# A nanobody against a Fur family regulator from Algoriphagus

The starting design is a 118-residue nanobody, modeled against helices and loops of a Fur family transcriptional regulator from an unclassified Algoriphagus. Every structure and binding outcome here comes from computation rather than experiment.

Target sequence: MRNTPARRKILAVITNSDHILSYPEIKALIGEICSRVTIYRVLERLEQEGAIYKVAGVDGTFRFGSQSPKDNRNSYIHFSCNACRSVTKLNEDSVTINGPLMHQIHFSYLSITGLCPECRESQKI

Starting nanobody: EVQLVESGGGLVQPGGSLRLSCAASGYSIGGHVMGWYRQAPGKGREFVAAIVPRPDTGYADSVKGRFTISRDNSKNTVYLQMNSLRAEDTAVYYCAAAGPYDDDYEYWGQGTQVTVSS

Backbone model:
Amino acid sequence: MRNTPARRKILAVITNSDHILSYPEIKALIGEICSRVTIYRVLERLEQEGAIYKVAGVDGTFRFGSQSPKDNRNSYIHFSCNACRSVTKLNEDSVTINGPLMHQIHFSYLSITGLCPECRESQKI
Amino acid sequence: EVQLVESGGGLVQPGGSLRLSCAASGYSIGGHVMGWYRQAPGKGREFVAAIVPRPDTGYADSVKGRFTISRDNSKNTVYLQMNSLRAEDTAVYYCAAAGPYDDDYEYWGQGTQVTVSS
């Protein structure tokens, strides 16, 4: 795919985020540089190229995260905040599987929900 | 009744700075997409800046490096810090808040005038 201004901006906002971004968030962050159809086309191509990955949130909306060649891990842990609805990546070492596992794992994805640190703190007096 | 009220506009010389504020009522800004747009005389509204939850920000190329969007959830207020102002920044600046699905801006303020002139 050609490296258009739209492709560069969309990839940049996804790559620079510590969060897993939804379509509305991507649209807002890039401004009105291209149509809705163009944004979805770019996202589809970036996923096909392996530059980003797509996951479904607990609410059924899709979110997009960057996929780095340096990060050769096939395990992704996402945390979804019930209060602010942000989705963040957790370090894969944050969760371990205990007990014997007879399966050969090629890819894993785990979605965890609760309150993020900021929302948890705002609920204290 | 969602209301967005902009303030902080005014007359400033080129190279100067202004800080715009957008106070929201009837709407909690903390979990939503918020944005700033501007409209110069005879032109359509144009994108300036946006902030999403977990404060990723986006800017129009013409203002990047000079303008900073931020928010204070405890004051339910979004800010636009404008530095190194130029004559072409002269416009009415509008605060915008996303509707329930965060895919379109549904709520708009009345605007605040920014004039950059010698």

Numbering is sequential along each chain, not by an antibody scheme, and residues belong to the nanobody unless marked as the target's.

Val33 in CDR1 and Ala50 in CDR2 rest against target Ala28, while Val52 covers target Glu25 and Leu29. Further along CDR2, Arg54 forms a salt bridge with target Glu118, and Asp56 hydrogen-bonds to target Ser17. In CDR3, Asp102 pairs with target Arg85, and Asp103 and Asp104 engage target Lys27. Framework residues Tyr37, Phe47 and Asp61 meet target Glu32, Gly31 and Lys9, respectively.

Each round modifies the parent, meaning the best design so far.

## CDR2 and the acidic stretch of CDR3

Round 1 puts glutamine in place of Gly58 in CDR2 and leucine in place of Tyr101 in CDR3. Basically, the pair pushes predicted binding sharply downward. The original residues only graze target Leu29 and Pro24, respectively, and the variant cannot be placed reliably. Position 58 may lack room for a side chain, but either substitution could be responsible.

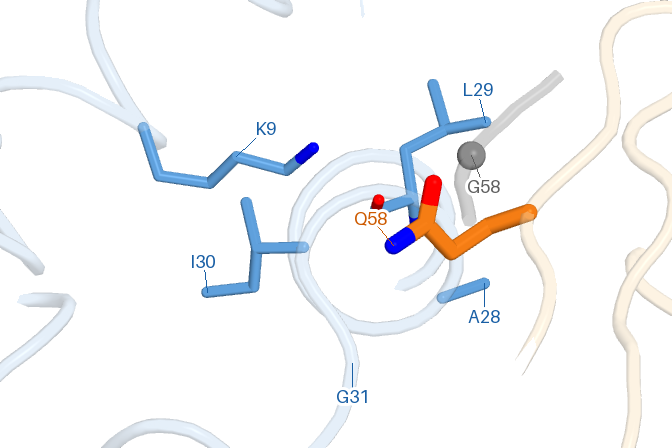
Glutamine (orange) in place of Gly58 (gray), with target residues including Lys9, Ala28 and Leu29 in blue. Dashes in these pictures mark polar contacts in a single prediction; the text goes by what most predictions agree on, which may be fewer bonds.

In round 2, once glutamate is introduced in place of Asp103 in CDR3, the nanobody is predicted to bind neither more tightly nor more weakly. The longer side chain keeps contact with target Pro24 and reaches target Tyr23, but the backbone hydrogen bond to target Lys27 goes, perhaps an even trade. Aspartate stays.

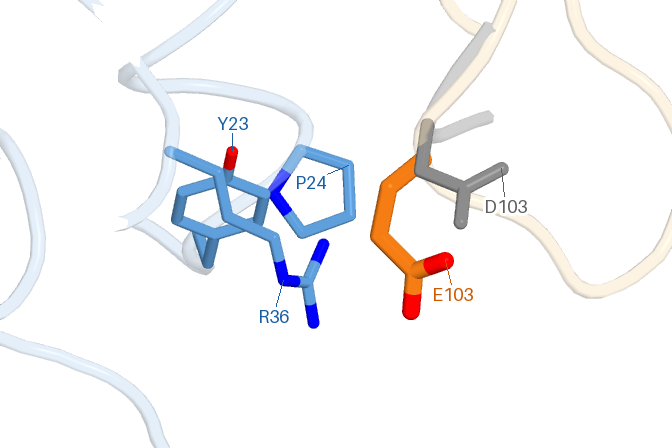
Glutamate in place of Asp103, with target Tyr23, Pro24 and Arg36.

Round 3 has valine in place of Ala50 and tryptophan in place of Asp104. Modeling suggests that this greatly loosens binding relative to the parent. Ala50 lies against target Ala28 and Asp104 pairs with target Lys27, whereas the variant finds no dependable pose. Crowding at the first site and lost charge at the second are both plausible causes.

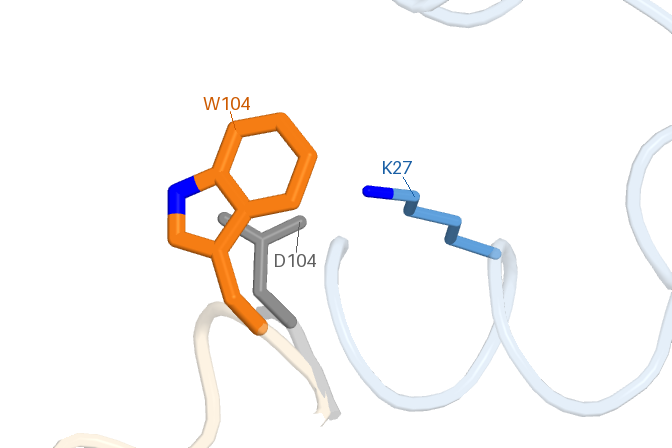
Tryptophan in place of Asp104, with the variant laid onto the parent's pose beside target Lys27.

The summary for round 4, phenylalanine in place of Thr57 and alanine in place of Gly58, is a large predicted setback. Both original CDR2 residues merely brush target Leu29, and the variant's placement is uncertain. Losing Gly58 again accompanies a steep drop, hinting that its small size or flexibility matters, though neither round isolates it.

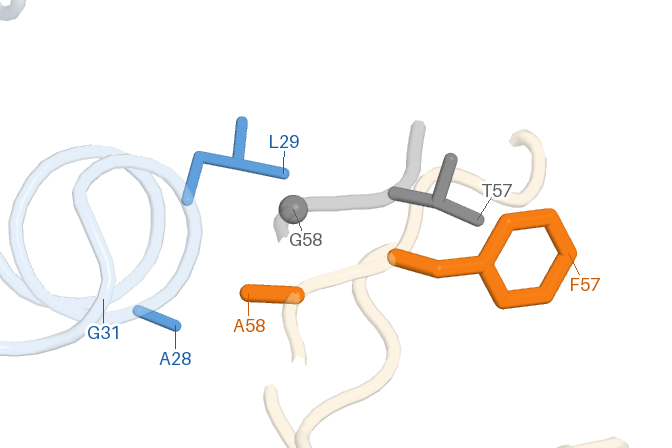
Phenylalanine in place of Thr57 and alanine in place of Gly58, with target Ala28, Leu29 and Gly31.

Round 5 takes tyrosine in place of Gly31 in CDR1 and aspartate in place of Thr57. Predicted binding by this variant trails that of the parent. Gly31 sits at the fringe of target Cys84 and Arg85, and Thr57 at the fringe of target Leu29. With no trustworthy new pose, contacts cannot explain the loss. The starting design remains the parent.

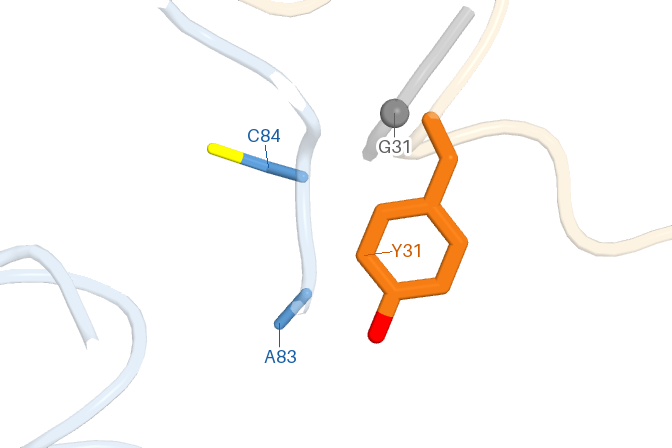
Tyrosine in place of the nanobody's Gly31, with target Ala83 and Cys84.

## The target's His19 loop and neighboring helix

Round 6 puts glycine in place of Arg54 in CDR2, which pushes predicted binding upward. Arginine's side-chain contacts with target His19, Ser86 and Glu118 go, including the salt bridge. Instead, the glycine backbone hydrogen-bonds to target His19, and so does Asp56. A more flexible loop may settle better here, outweighing the lost charge pair. This variant becomes the parent.

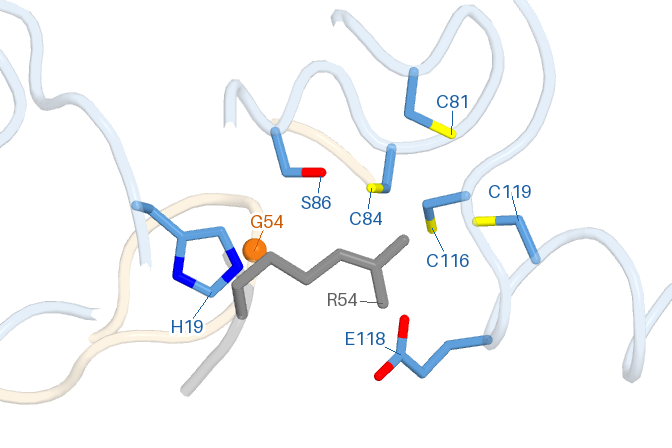
Glycine in place of Arg54, with target residues including His19, Ser86 and Glu118.

Round 7 again introduces glutamate in place of Asp103, and the nanobody becomes neither a tighter nor a weaker binder in the prediction. Glutamate retains the backbone hydrogen bond to target Lys27, leans on target Tyr23 and Pro24, and forms a salt bridge with target Arg36. The cost of ordering a longer side chain may offset these additions. The parent is unchanged.

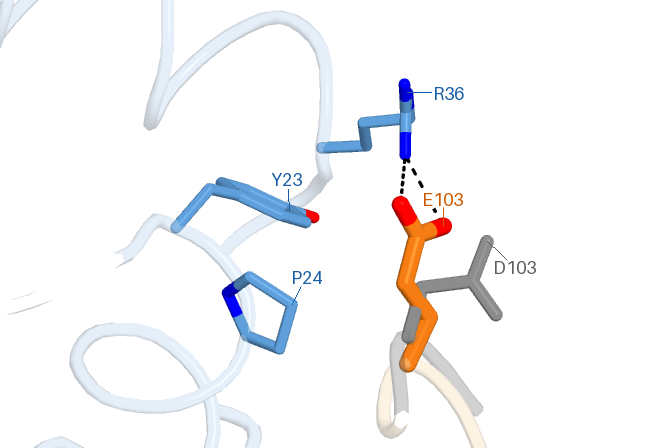
Glutamate in place of Asp103, beside target Tyr23, Pro24 and Arg36.

Round 8 combines isoleucine in place of Gly30 in CDR1 with threonine in place of Val52 in CDR2. The modeled complex suggests tighter binding than the parent's. Ile30 reaches target Cys84, where glycine had no lasting contact. Thr52, shaped like valine but carrying a hydroxyl, still covers target Glu25 and Leu29. Asp61 loses its salt bridge to target Lys9. Either the new nonpolar contact or a more polar neighbor for target Glu25 could explain the gain, and both substitutions carry forward.

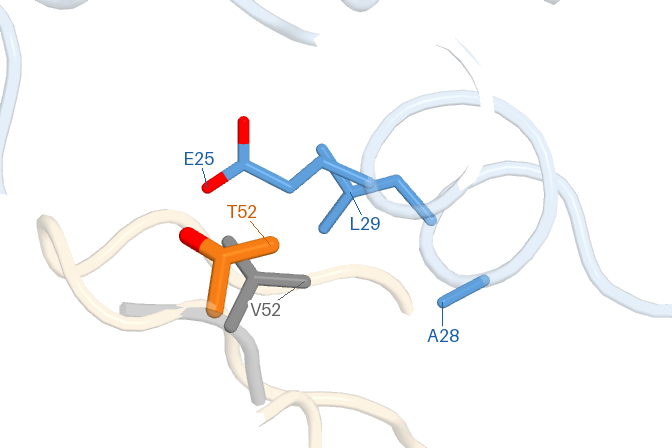
Threonine in place of Val52, with target Glu25, Ala28 and Leu29.

Round 9, asparagine in place of Asp56, amounts to a predicted setback. The amide preserves hydrogen bonds to target Ser17 and His19 and contact with target Leu29, while other packing shifts from target His19 to target Ser17 and Leu21. Asp61 even regains target Lys9. Since the side chains are similar in size, the charged carboxylate may be the better hydrogen-bond acceptor here. Asp56 stays.

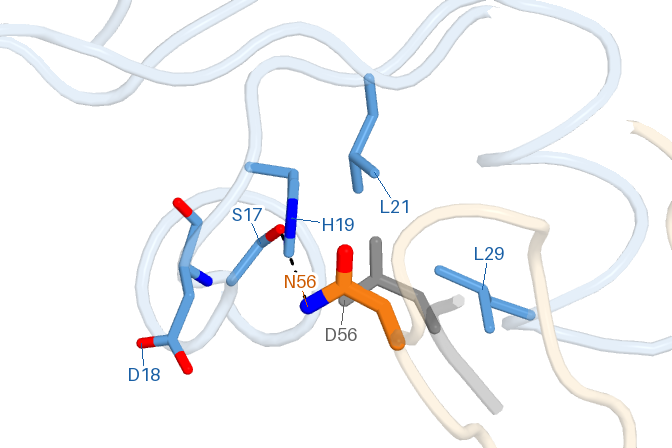
Asparagine in place of Asp56, with target Ser17, His19, Leu21 and Leu29.

Round 10 has isoleucine in place of Val33 in CDR1 and glycine in place of Pro55 in CDR2. Computed binding by this variant surpasses that of the parent. Ile33, one carbon larger, keeps target Glu25 and Ala28 and extends to target Pro24. Gly55 gives up proline's faint touch on target His19, and Tyr37 loses its packing against target Glu32. Fuller coverage of the helix or a freer CDR2 backbone could be responsible. Both substitutions enter the parent.

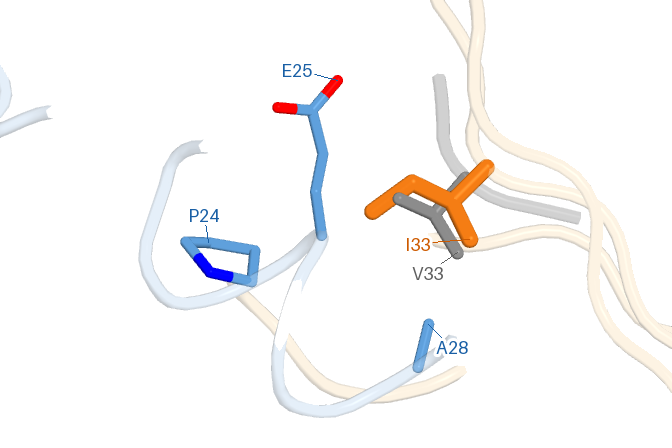
Isoleucine in place of Val33, with target Pro24, Glu25 and Ala28.

## The loops around target Glu25 and Arg85

Round 11 puts phenylalanine in place of His32 in CDR1 and valine in place of Ala98 in CDR3. Basically, predicted binding goes nowhere. Neither position holds the target steadily, before or after. Elsewhere, Ile30 gains target Ala83 and Cys119, and Tyr101 hydrogen-bonds to target Arg85, but Ile33, Pro53 and Gly54 release target Ala28, Glu25 and His19, respectively. These indirect shifts seem to cancel, and the parent stands.

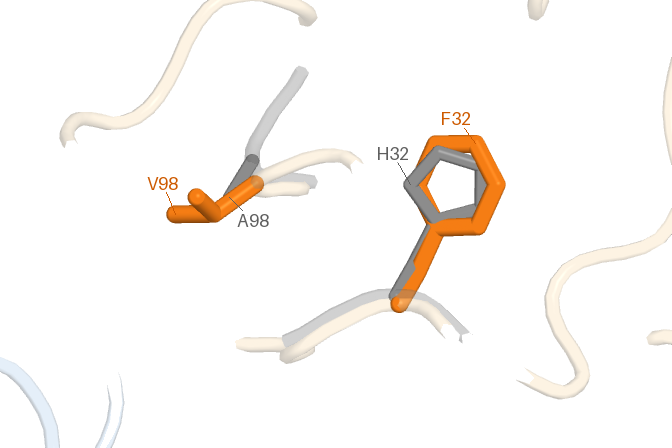
Phenylalanine in place of His32 and valine in place of Ala98, with no target residue close enough to draw.

In round 12, once CDR2 has leucine in place of Pro53 and lysine in place of Thr57, the nanobody is expected to become a weaker binder. Leu53 keeps target Glu25 and adds target Arg85, while Lys57, like threonine, only skims target Leu29. Tyr101 picks up target Asp59 and Thr61, and Ile33 loses target Ala28. The nanobody may be sitting less favorably, and neither substitution is kept.

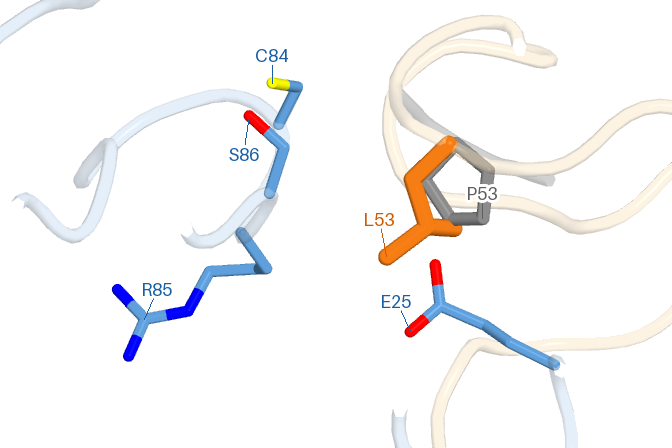
Leucine in place of Pro53, with target Glu25, Cys84, Arg85 and Ser86.

Round 13 alters CDR3, with glycine in place of Asp103 and glutamate in place of Tyr105. The modeled complex suggests looser binding than the parent's. In this parent, Asp103 hydrogen-bonds to target Tyr23, lies against target Pro24, and pairs with target Lys27 and Arg36. Glycine keeps none of this, and Glu105 loses tyrosine's light touch on target Ala28 and Glu32. Asp104 also releases target Lys27, and Gly54 releases target His19. Dismantling the charged network is a likely cause, although Glu105 may contribute.

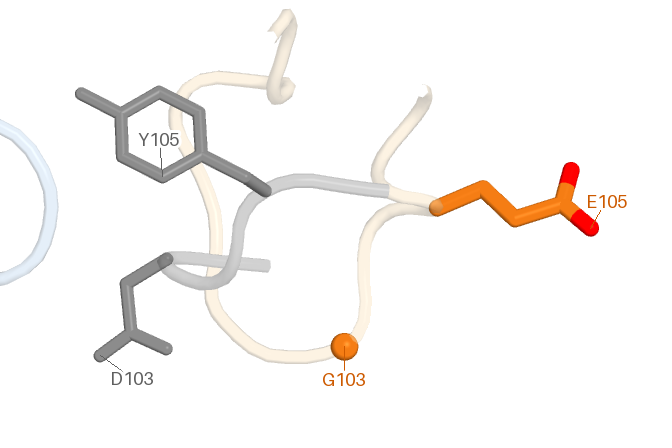
Glycine in place of Asp103 and glutamate in place of Tyr105, with the parent laid onto the new pose and no target residue close enough to draw.

The summary for round 14, leucine in place of Pro53 alone, is a predicted setback. Leu53 again adds target Arg85 to its contact with target Glu25, and Tyr101 again reaches target Asp59 and Thr61. Leucine is thus unfavorable even without Lys57. The added contacts do not explain why, but proline's ring may hold CDR2 in a useful shape. Pro53 stays.

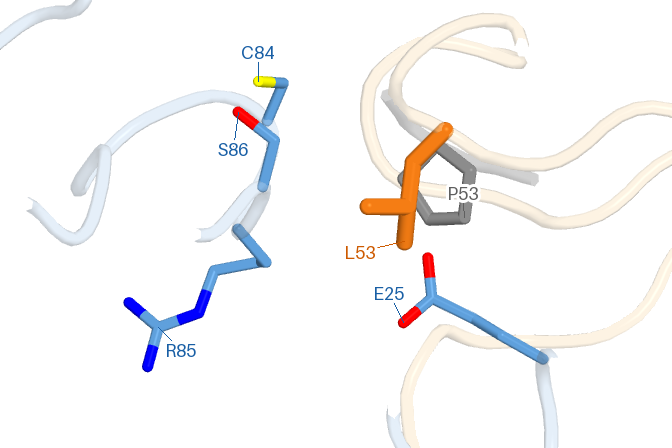
Leucine in place of Pro53, beside target Glu25, Cys84, Arg85 and Ser86.

Round 15 takes leucine in place of Gly31 and phenylalanine in place of Tyr59 in CDR2. Predicted binding trails that of the parent, which is retained. Leu31 presses against target Cys84 and Arg85, which glycine only grazes, but Ile30 loses target Cys84 and Pro53 loses target Glu25. Position 59 remains marginal to target Lys9 and Leu29. Leucine may displace its neighbors, though the missing tyrosine hydroxyl could also matter.

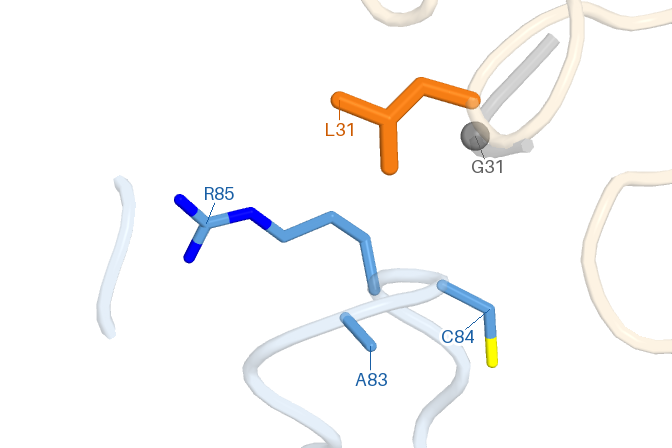
Leucine in place of the nanobody's Gly31, with target Ala83, Cys84 and Arg85.

## The surface from target Ser17 to Ala28

Round 16 puts glutamine in place of Asp56 and isoleucine in place of Thr57, pushing predicted binding downward. Gln56 keeps the hydrogen bonds to target Ser17 and His19 and adds one to target Asp18, but leaves target Leu29, which Ile57 scarcely reaches. Gly54 loses its backbone bond to target His19. As with asparagine, a neutral amide may suit this site less well than aspartate, although Ile57 could share responsibility. Neither is kept.

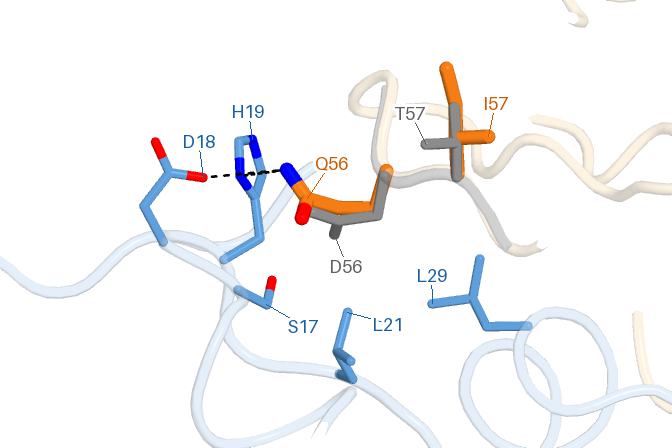
Glutamine in place of Asp56 and isoleucine in place of Thr57, with target Ser17, Asp18, His19 and Leu29.

In round 17, once methionine is introduced in place of Ile33 and phenylalanine in place of Ala50, the nanobody is predicted to become a much weaker binder. Both parent residues meet target Ala28, with Ile33 also spanning target Pro24 and Glu25, and the variant has no reliable placement. Together with round 3, this suggests little room at position 50, though neither round changes it alone.

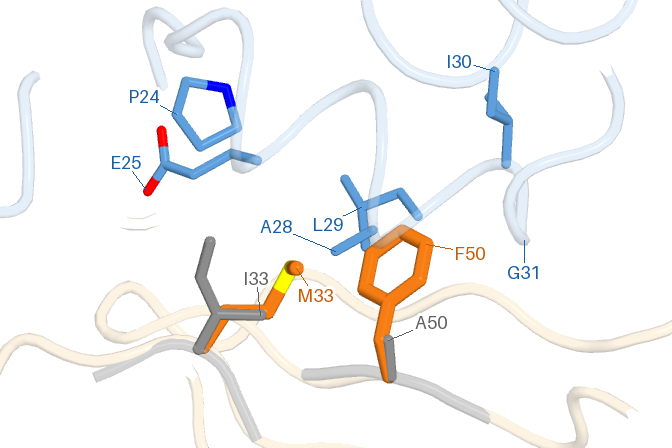
Methionine in place of Ile33 and phenylalanine in place of Ala50, laid onto the parent's pose near target Pro24, Glu25, Ala28 and Leu29.

## The interface as a whole

The best design is the parent from round 10, with a confidently modeled interface and far better predicted binding than the start. It carries Ile30, Ile33, Thr52, Gly54 and Gly55.

Final nanobody: EVQLVESGGGLVQPGGSLRLSCAASGYSIIGHIMGWYRQAPGKGREFVAAITPGGDTGYADSVKGRFTISRDNSKNTVYLQMNSLRAEDTAVYYCAAAGPYDDDYEYWGQGTQVTVSS

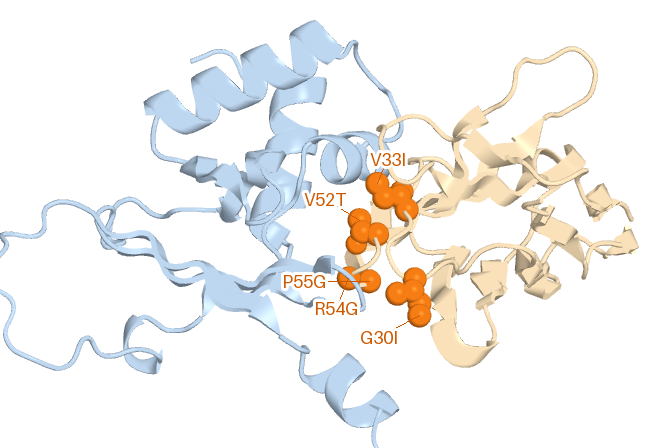
The final complex, with the target pale blue, the nanobody pale orange and side chains that differ from the start as orange spheres.

The predictions favor compact side chains over the target helix spanning Pro24 to Leu29: isoleucine at 33, alanine at 50, threonine at 52 and proline at 53. Beside target Ser17 and His19, they favor glycine at 54, bonding through its backbone, and a short carboxylate at 56. Acidic residues at 103 and 104 complement target Lys27, with 103 also reaching target Arg36 and tolerating glutamate in the parents tested. Nonpolar Ile30 meets target Cys84, while framework Tyr37, Phe47 and Asp61 supply a hydrogen bond, aromatic packing and a salt bridge.

The predictions argue against leucine at 53 and a neutral amide at 56. On the less certain evidence of paired substitutions, they also disfavor enlarging positions 31, 50 or 58 and stripping charge from 103 or 104. Extra contacts alone do not ensure better predicted binding, as this target appears to reward those that leave the neighboring loops well seated.